Target, a nitrogen fixation protein from Pseudomonadota: MKIGVSSQNFRTITGHAGKARRFFVYAVEGDNNFAEIDRIDLPKTESMHEANPYAPHPLDALDVLITGGCGDGFVGKMARRGVQVVRTGMTDPLEAVAYFVRGEALPPPGAEADDHDHDHHHDEGGCGCSHRA

Starting nanobody (VHH): QVQLVESGGGLVQAGGSLRLSCAASGIELPIKKMGWYRQAPGKERELVAGISIRLGRTYYADSVKGRFTISRDNAKNTVYLQMNSLKPEDTAVYYCAALDETSLYEWYWGQGTQVTVSS

Here is the predicted structure of the unmutated complex.
Amino acid sequence: MKIGVSSQNFRTITGHAGKARRFFVYAVEGDNNFAEIDRIDLPKTESMHEANPYAPHPLDALDVLITGGCGDGFVGKMARRGVQVVRTGMTDPLEAVAYFVRGEALPPPGAEADDHDHDHHHDEGGCGCSHRA
Amino acid sequence: QVQLVESGGGLVQAGGSLRLSCAASGIELPIKKMGWYRQAPGKERELVAGISIRLGRTYYADSVKGRFTISRDNAKNTVYLQMNSLKPEDTAVYYCAALDETSLYEWYWGQGTQVTVSS
């Protein structure tokens, strides 16, 4: 099982998964063990937001994608590609992967990250709107 | 050496059915995902259907959902695409694709099989 974590700084879990270009990649090795095996660093034109939504994509290699946030449209898009999206308020990639591998519920994104609970009514493939213009 | 061999393409009238097969050989590691893409003239290659082997899930493009069914032979690295209620817009070259557990960016592709749906 391969688990991706969106991380624009390669230190913490970040949101905006549809526009994200950088991801940690972990492989599950059994008995709740896992290891970082790769990192994805997409070209500017190859985020899921920018890429052809029907073409093969590097994120297709994942079984699960953990992110700080995205819209419901993005969740559906990834599900149609065989990738489960998990949103979390956790900031530590290793801790989040450990929770997932153990079957523990990941803490959801905090409500304070958004001005409102209405963060999924924007464009398809968008992230949650933490800052309404 | 990984090889994917498609078969079952052909000419069919609108409303008809075809069944595509894809046999995979030369794969030394477990297959993670297998599926079908198609390319119509003047269009980019697009996802049709796939199977996540590890998660046991099937997935479909919206345009074929309810009409096409993907399945796998458990004893072989073989997938099938049952295509029912075919429409002229389904006319394309259909490619089998596979991702083994070691591939992050590389999909293995078959040579393609032509499906032509006449009105």

The site centres on the target's D60–D63 and R80–G82 segments, which offer acidic side chains, arginines and exposed backbone. The binder's CDR1 and CDR2 meet this patch, CDR3 reaches target K2, D38 and I40, and the framework lies along target N52, Y54 and P56. Numbering is sequential along each chain and follows no antibody scheme. All structures and binding outcomes here are computed predictions, not measurements.

## Variant 1

K33->I + Y59->T is predicted to disfavor binding relative to the starting sequence, our first working design. In CDR1, K33 hydrogen-bonds to the backbone of target D60, L62, R81 and G82, while Y59 in CDR2 rests on target R80–G82. The variant cannot be placed reliably. Isoleucine cannot make those side-chain bonds, which may explain the loss, but neither swap is isolated here.

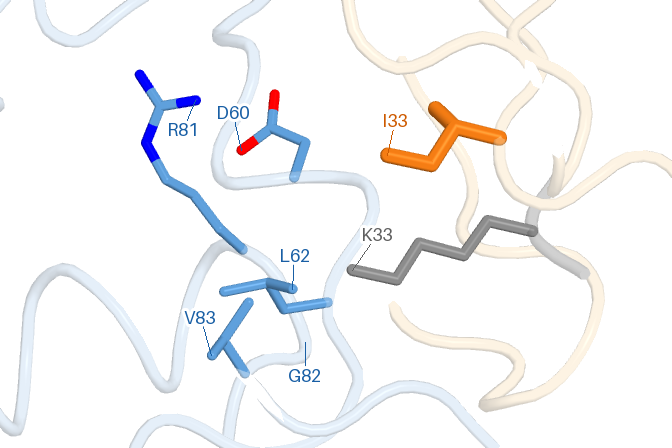
K33->I beside target D60, L62, R81 and G82, with the old side chain gray, the new one orange and target residues blue. Here and below, any dashes link polar atoms that lie close in one sampled model; the text counts only contacts that most of the models share.

## Variant 2

Introduced into CDR3, W107->K impairs predicted binding. The tryptophan lies against target D60, and no dependable pose emerges with lysine. Although a positive charge might seem to suit an aspartate, the broad ring may matter more.

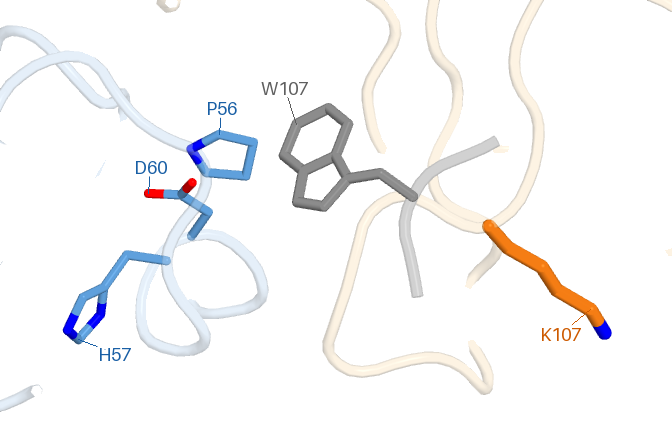
W107->K near target P56, H57 and D60.

## Variant 3

With L55->H, modelled affinity falls. This CDR2 leucine leans on target D63, and the histidine variant's placement is uncertain. A rigid, polar ring may fit that spot less well.

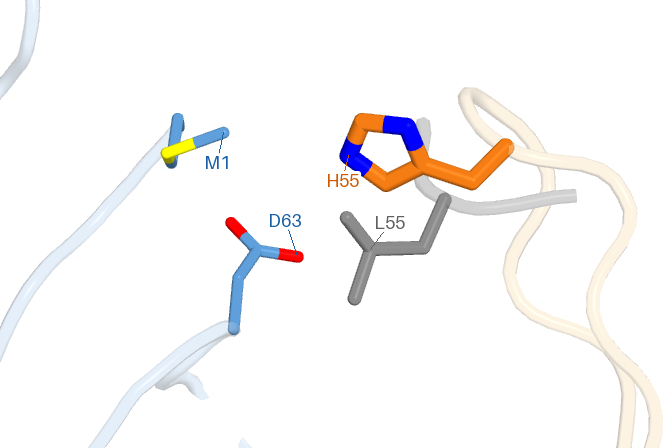
L55->H near target M1 and D63.

## Variant 4

The prediction places L55->K + E101->G + S103->N + Y105->E below the working design. Beforehand, L55 touches target D63. In CDR3, E101 and S103 use their backbones to hydrogen-bond to target K2, and Y105 covers target I40 and P58. No reliable pose remains. Glutamate seems ill suited to that nonpolar pair, though any of the swaps could contribute.

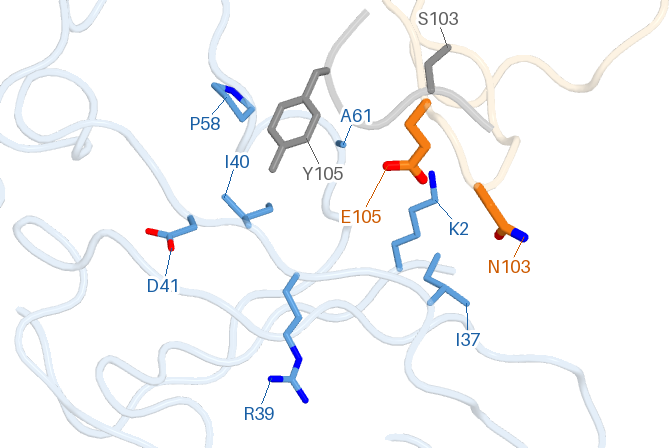
Y105->E + S103->N, overlaid on the earlier pose, near target K2, I40 and P58.

## Variant 5

Against the target, K33->E + W107->F makes for a worse predicted binder. The swaps alter the lysine that bonds to target backbone and the ring against target D60, and the new contacts are unresolved. Backbone carbonyls need a hydrogen-bond donor, so glutamate is a plausible liability. The smaller ring may also cost packing.

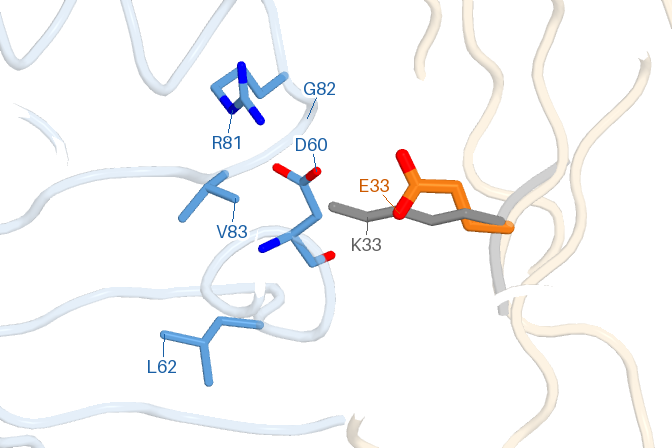
K33->E, overlaid on the earlier pose, among target D60, L62, R81 and G82.

## Variant 6

Compared with the working design, T102->D computes as about equivalent. Old and new CDR3 residues both only graze target K2, so the added charge apparently finds no firm partner. The swap is not kept.

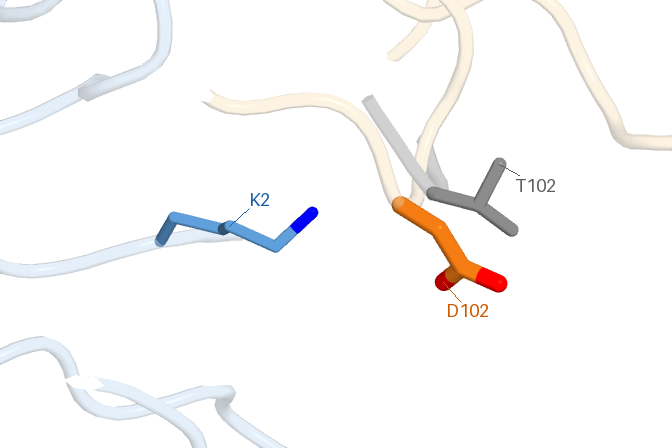
T102->D beside target K2.

## Variant 7

L55->F + Y59->E + L99->H + E101->I is expected to disfavor binding. The original residues meet target D63, R80–G82, A61 and K2, respectively. Without a trustworthy pose, the loss cannot be traced to one swap, and nothing shows glutamate pairing with the target's arginines. The starting sequence remains the working design.

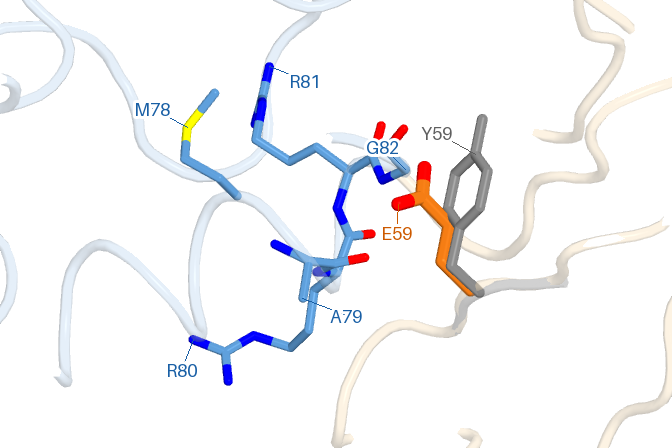
Y59->E, overlaid on the earlier pose, by target R80, R81 and G82.

## Variant 8

Introduced into CDR3, S103->R improves predicted binding and joins the working design. The serine's backbone hydrogen-bonds to target K2, whereas arginine only brushes that residue. These contacts do not explain the gain.

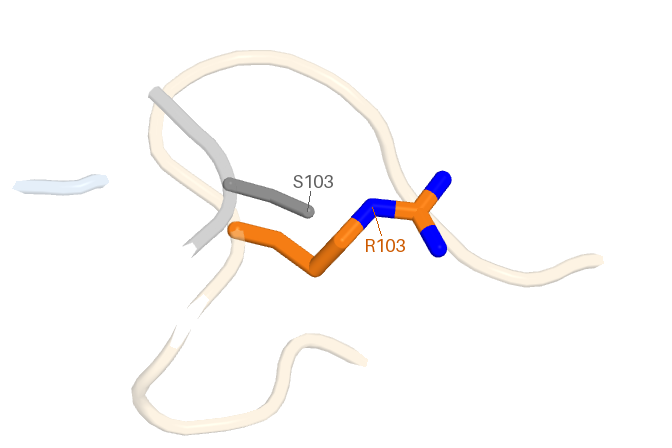
S103->R, with no target residue close enough to draw.

## Variant 9

With K32->R + L104->N, predicted affinity rises sharply, and both swaps carry forward. In CDR1, R32 keeps the lysine's salt bridge to target D63 and hydrogen bond to the backbone of target A61. It also now packs against target K2, despite their like charges. In CDR3, N104 gives up the leucine's contacts with target K2 and D38.

Elsewhere, binder Y37 gains a hydrogen bond to target D60, binder L47 meets target R81, and the backbone of binder T102 bonds to target K2. Binder Y105 leaves target P58. Arginine's broad, flat tip may fill the site better, but the credit belongs to the pair.

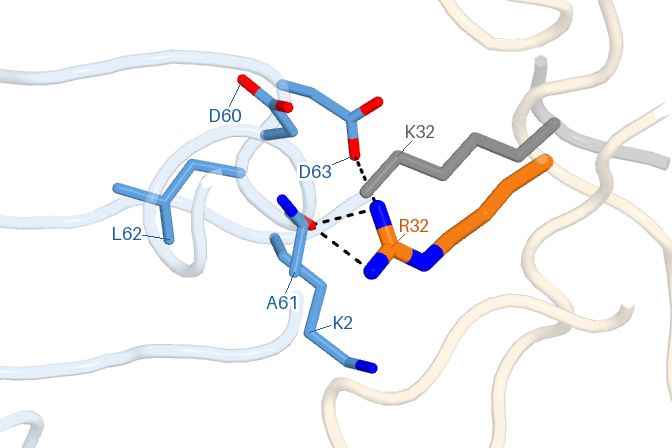
K32->R among target K2, A61 and D63.

## Variant 10

Modelling puts R54->H + Y59->L + T102->I + Y105->W far below the working design. There, R54 skims target M1, Y59 covers target R80–G82, T102 bonds through its backbone to target K2, and Y105 sits against target V25, D38 and A61. The variant has no credible pose. Reshaping both tyrosine contacts could be responsible, though the swaps cannot be separated.

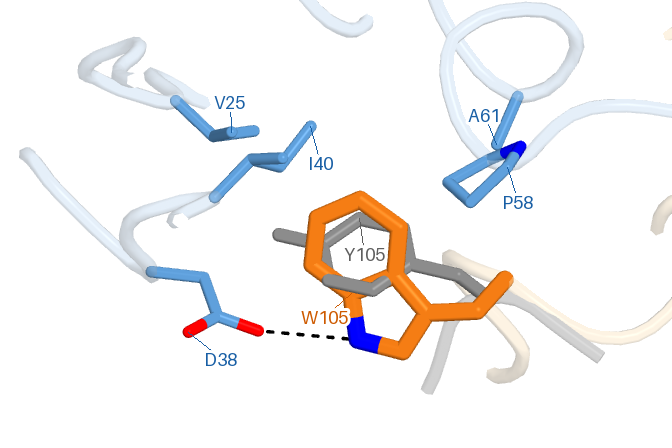
Y105->W near target V25, D38, I40 and A61.

## Variant 11

R54->K makes for an essentially unchanged binder in the prediction and is not kept. This CDR2 lysine rests on target M1, which arginine hardly reaches, while binder R103 loses contact with target I37. The two changes may offset each other.

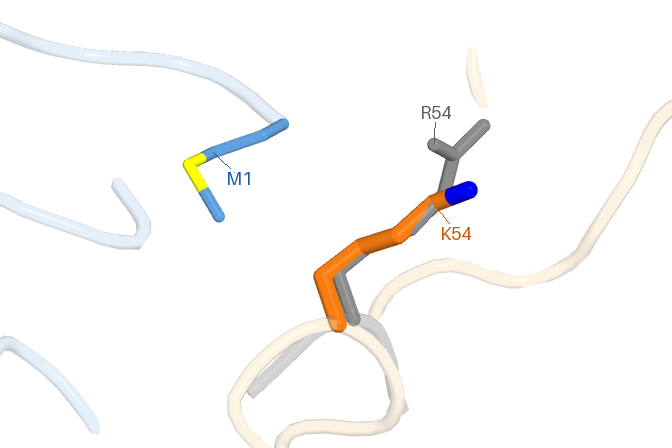
R54->K beside target M1.

## Variant 12

Against the working design, Y59->T alone computes as worse. Tyrosine spans target R80, R81 and G82, whereas threonine reaches only R80, packing against it and bonding to its backbone. Binder K33 gains a bond to the backbone of target R81, but binder Y37, L47 and D62 lose contacts with target D60, R81 and R80, respectively. The ring's coverage seems worth more than the new hydrogen bonds.

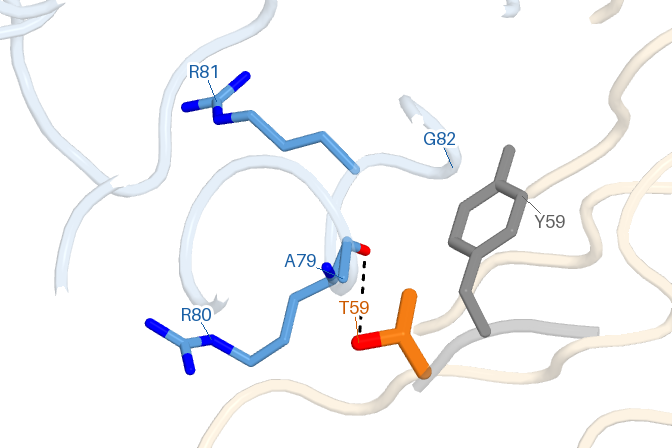
Y59->T beside target A79, R80, R81 and G82.

## Variant 13

R54->V in CDR2 strongly favors predicted binding and enters the working design. Where arginine only skims target M1, valine nestles against both M1 and D63. Binder R103 gains a salt bridge to target E29, and binder K33 and Y105 add packing on target G82 and K2. Binder Y37 and D62 lose their contacts with target D60 and R80.

Lysine also reaches M1 without a gain, so the benefit probably comes from a compact side chain that fits closely against both target residues.

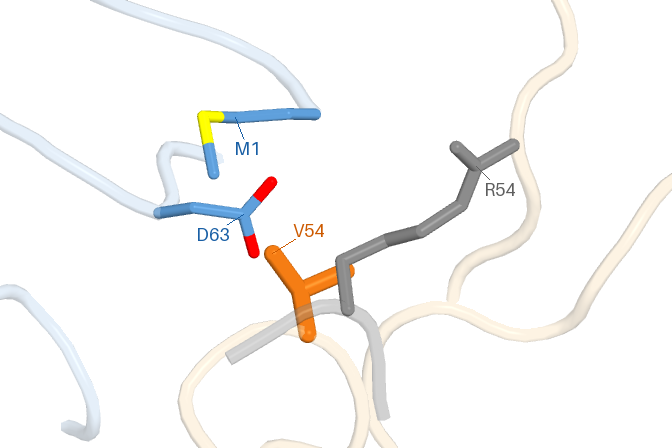
R54->V beside target M1 and D63.

## Variant 14

Introduced into this binder, R103->N weakens predicted binding, so arginine stays. Its salt bridge to target E29 and packing on target I37 give way to glancing contacts with target K2 and I37. Binder Y105 also loses those two neighbors. Arginine's reach and charge may explain why it outperforms both asparagine and serine.

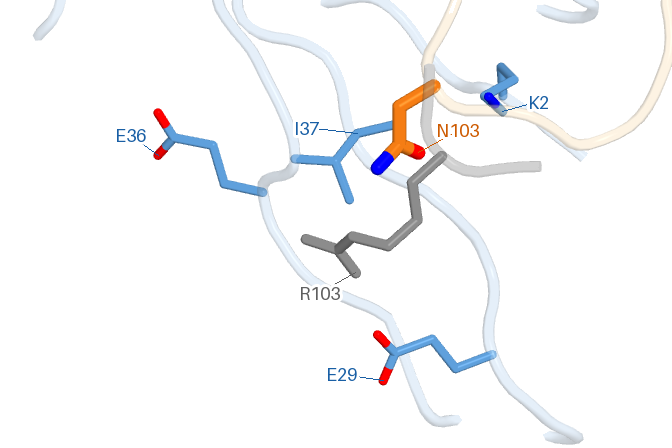
R103->N near target K2, E29 and I37.

## Variant 15

With M34->I + S52->N + V54->T + N104->L, expected affinity rises, and all four swaps are kept. In CDR2, S52 scarcely meets target D63, whereas N52 hydrogen-bonds to it and to the backbone of target G82. T54, similar in shape to valine, preserves the packing on target M1 and D63. The restored L104 lies against target I37 and D38, where asparagine has no lasting contact. Position 34 in CDR1 has no steady partner before or after.

Binder L55, D62 and Y105 gain packing on target D63, R80 and I40, while binder E101 and T102 lose hydrogen bonds at the target's N-terminus. The new bonds at 52 and packing at 104 are plausible contributors, but neither is isolated.

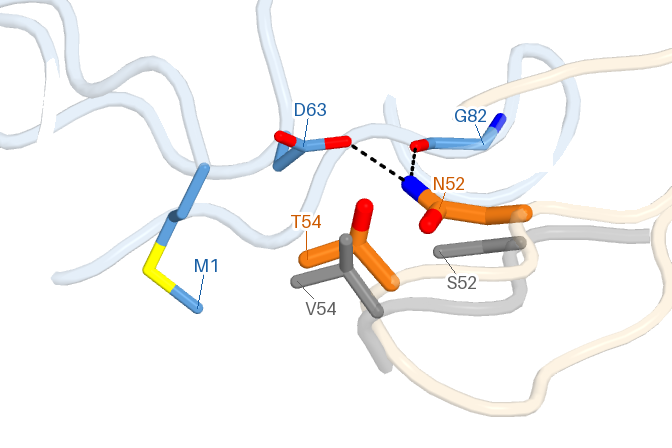
V54->T + S52->N near target M1, D63 and G82.

## Final design

The best design overall is variant 15: QVQLVESGGGLVQAGGSLRLSCAASGIELPIRKIGWYRQAPGKERELVAGINITLGRTYYADSVKGRFTISRDNAKNTVYLQMNSLKPEDTAVYYCAALDETRLYEWYWGQGTQVTVSS

It carries K32->R + M34->I + S52->N + R54->T + S103->R and is predicted to bind far better than the start, with a confidently modelled interface.

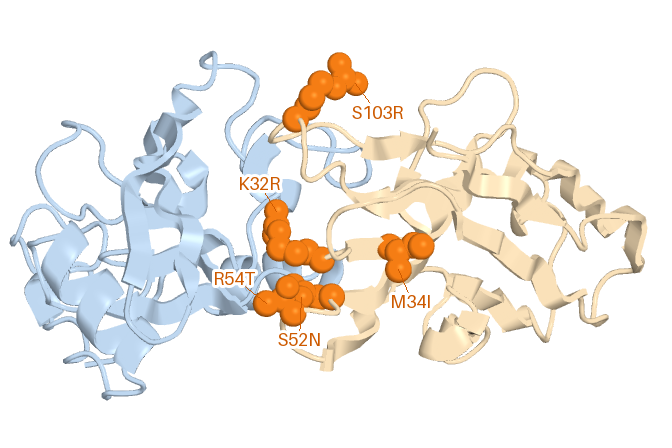
The final complex, with the target pale blue, the binder pale orange and side chains that differ from the start as orange spheres.

## What this target wants

The predictions favor hydrogen-bond donors facing the target's D63 and nearby backbone: binder K33, with R32 and N52, each of which arrives alongside other swaps. Binder position 54 does best with a short, branched residue against target M1 and D63. Arginine is preferred at binder 103, although it holds no steady contact in the final model.

Around that core, the models favor broad or nonpolar packing: binder Y59 over target R80–G82, L55 against target D63, L104 by target I37 and D38, and Y105 across target D38, I40, P58 and A61. The framework contacts along target N52, Y54 and P56 persist but are untested.

On the binder, the predictions argue against long basic residues at 54, histidine at 55, threonine at 59, asparagine at 103 and lysine at 107. Replacing K33 or Y105 also looks risky, though that evidence comes only from combined swaps.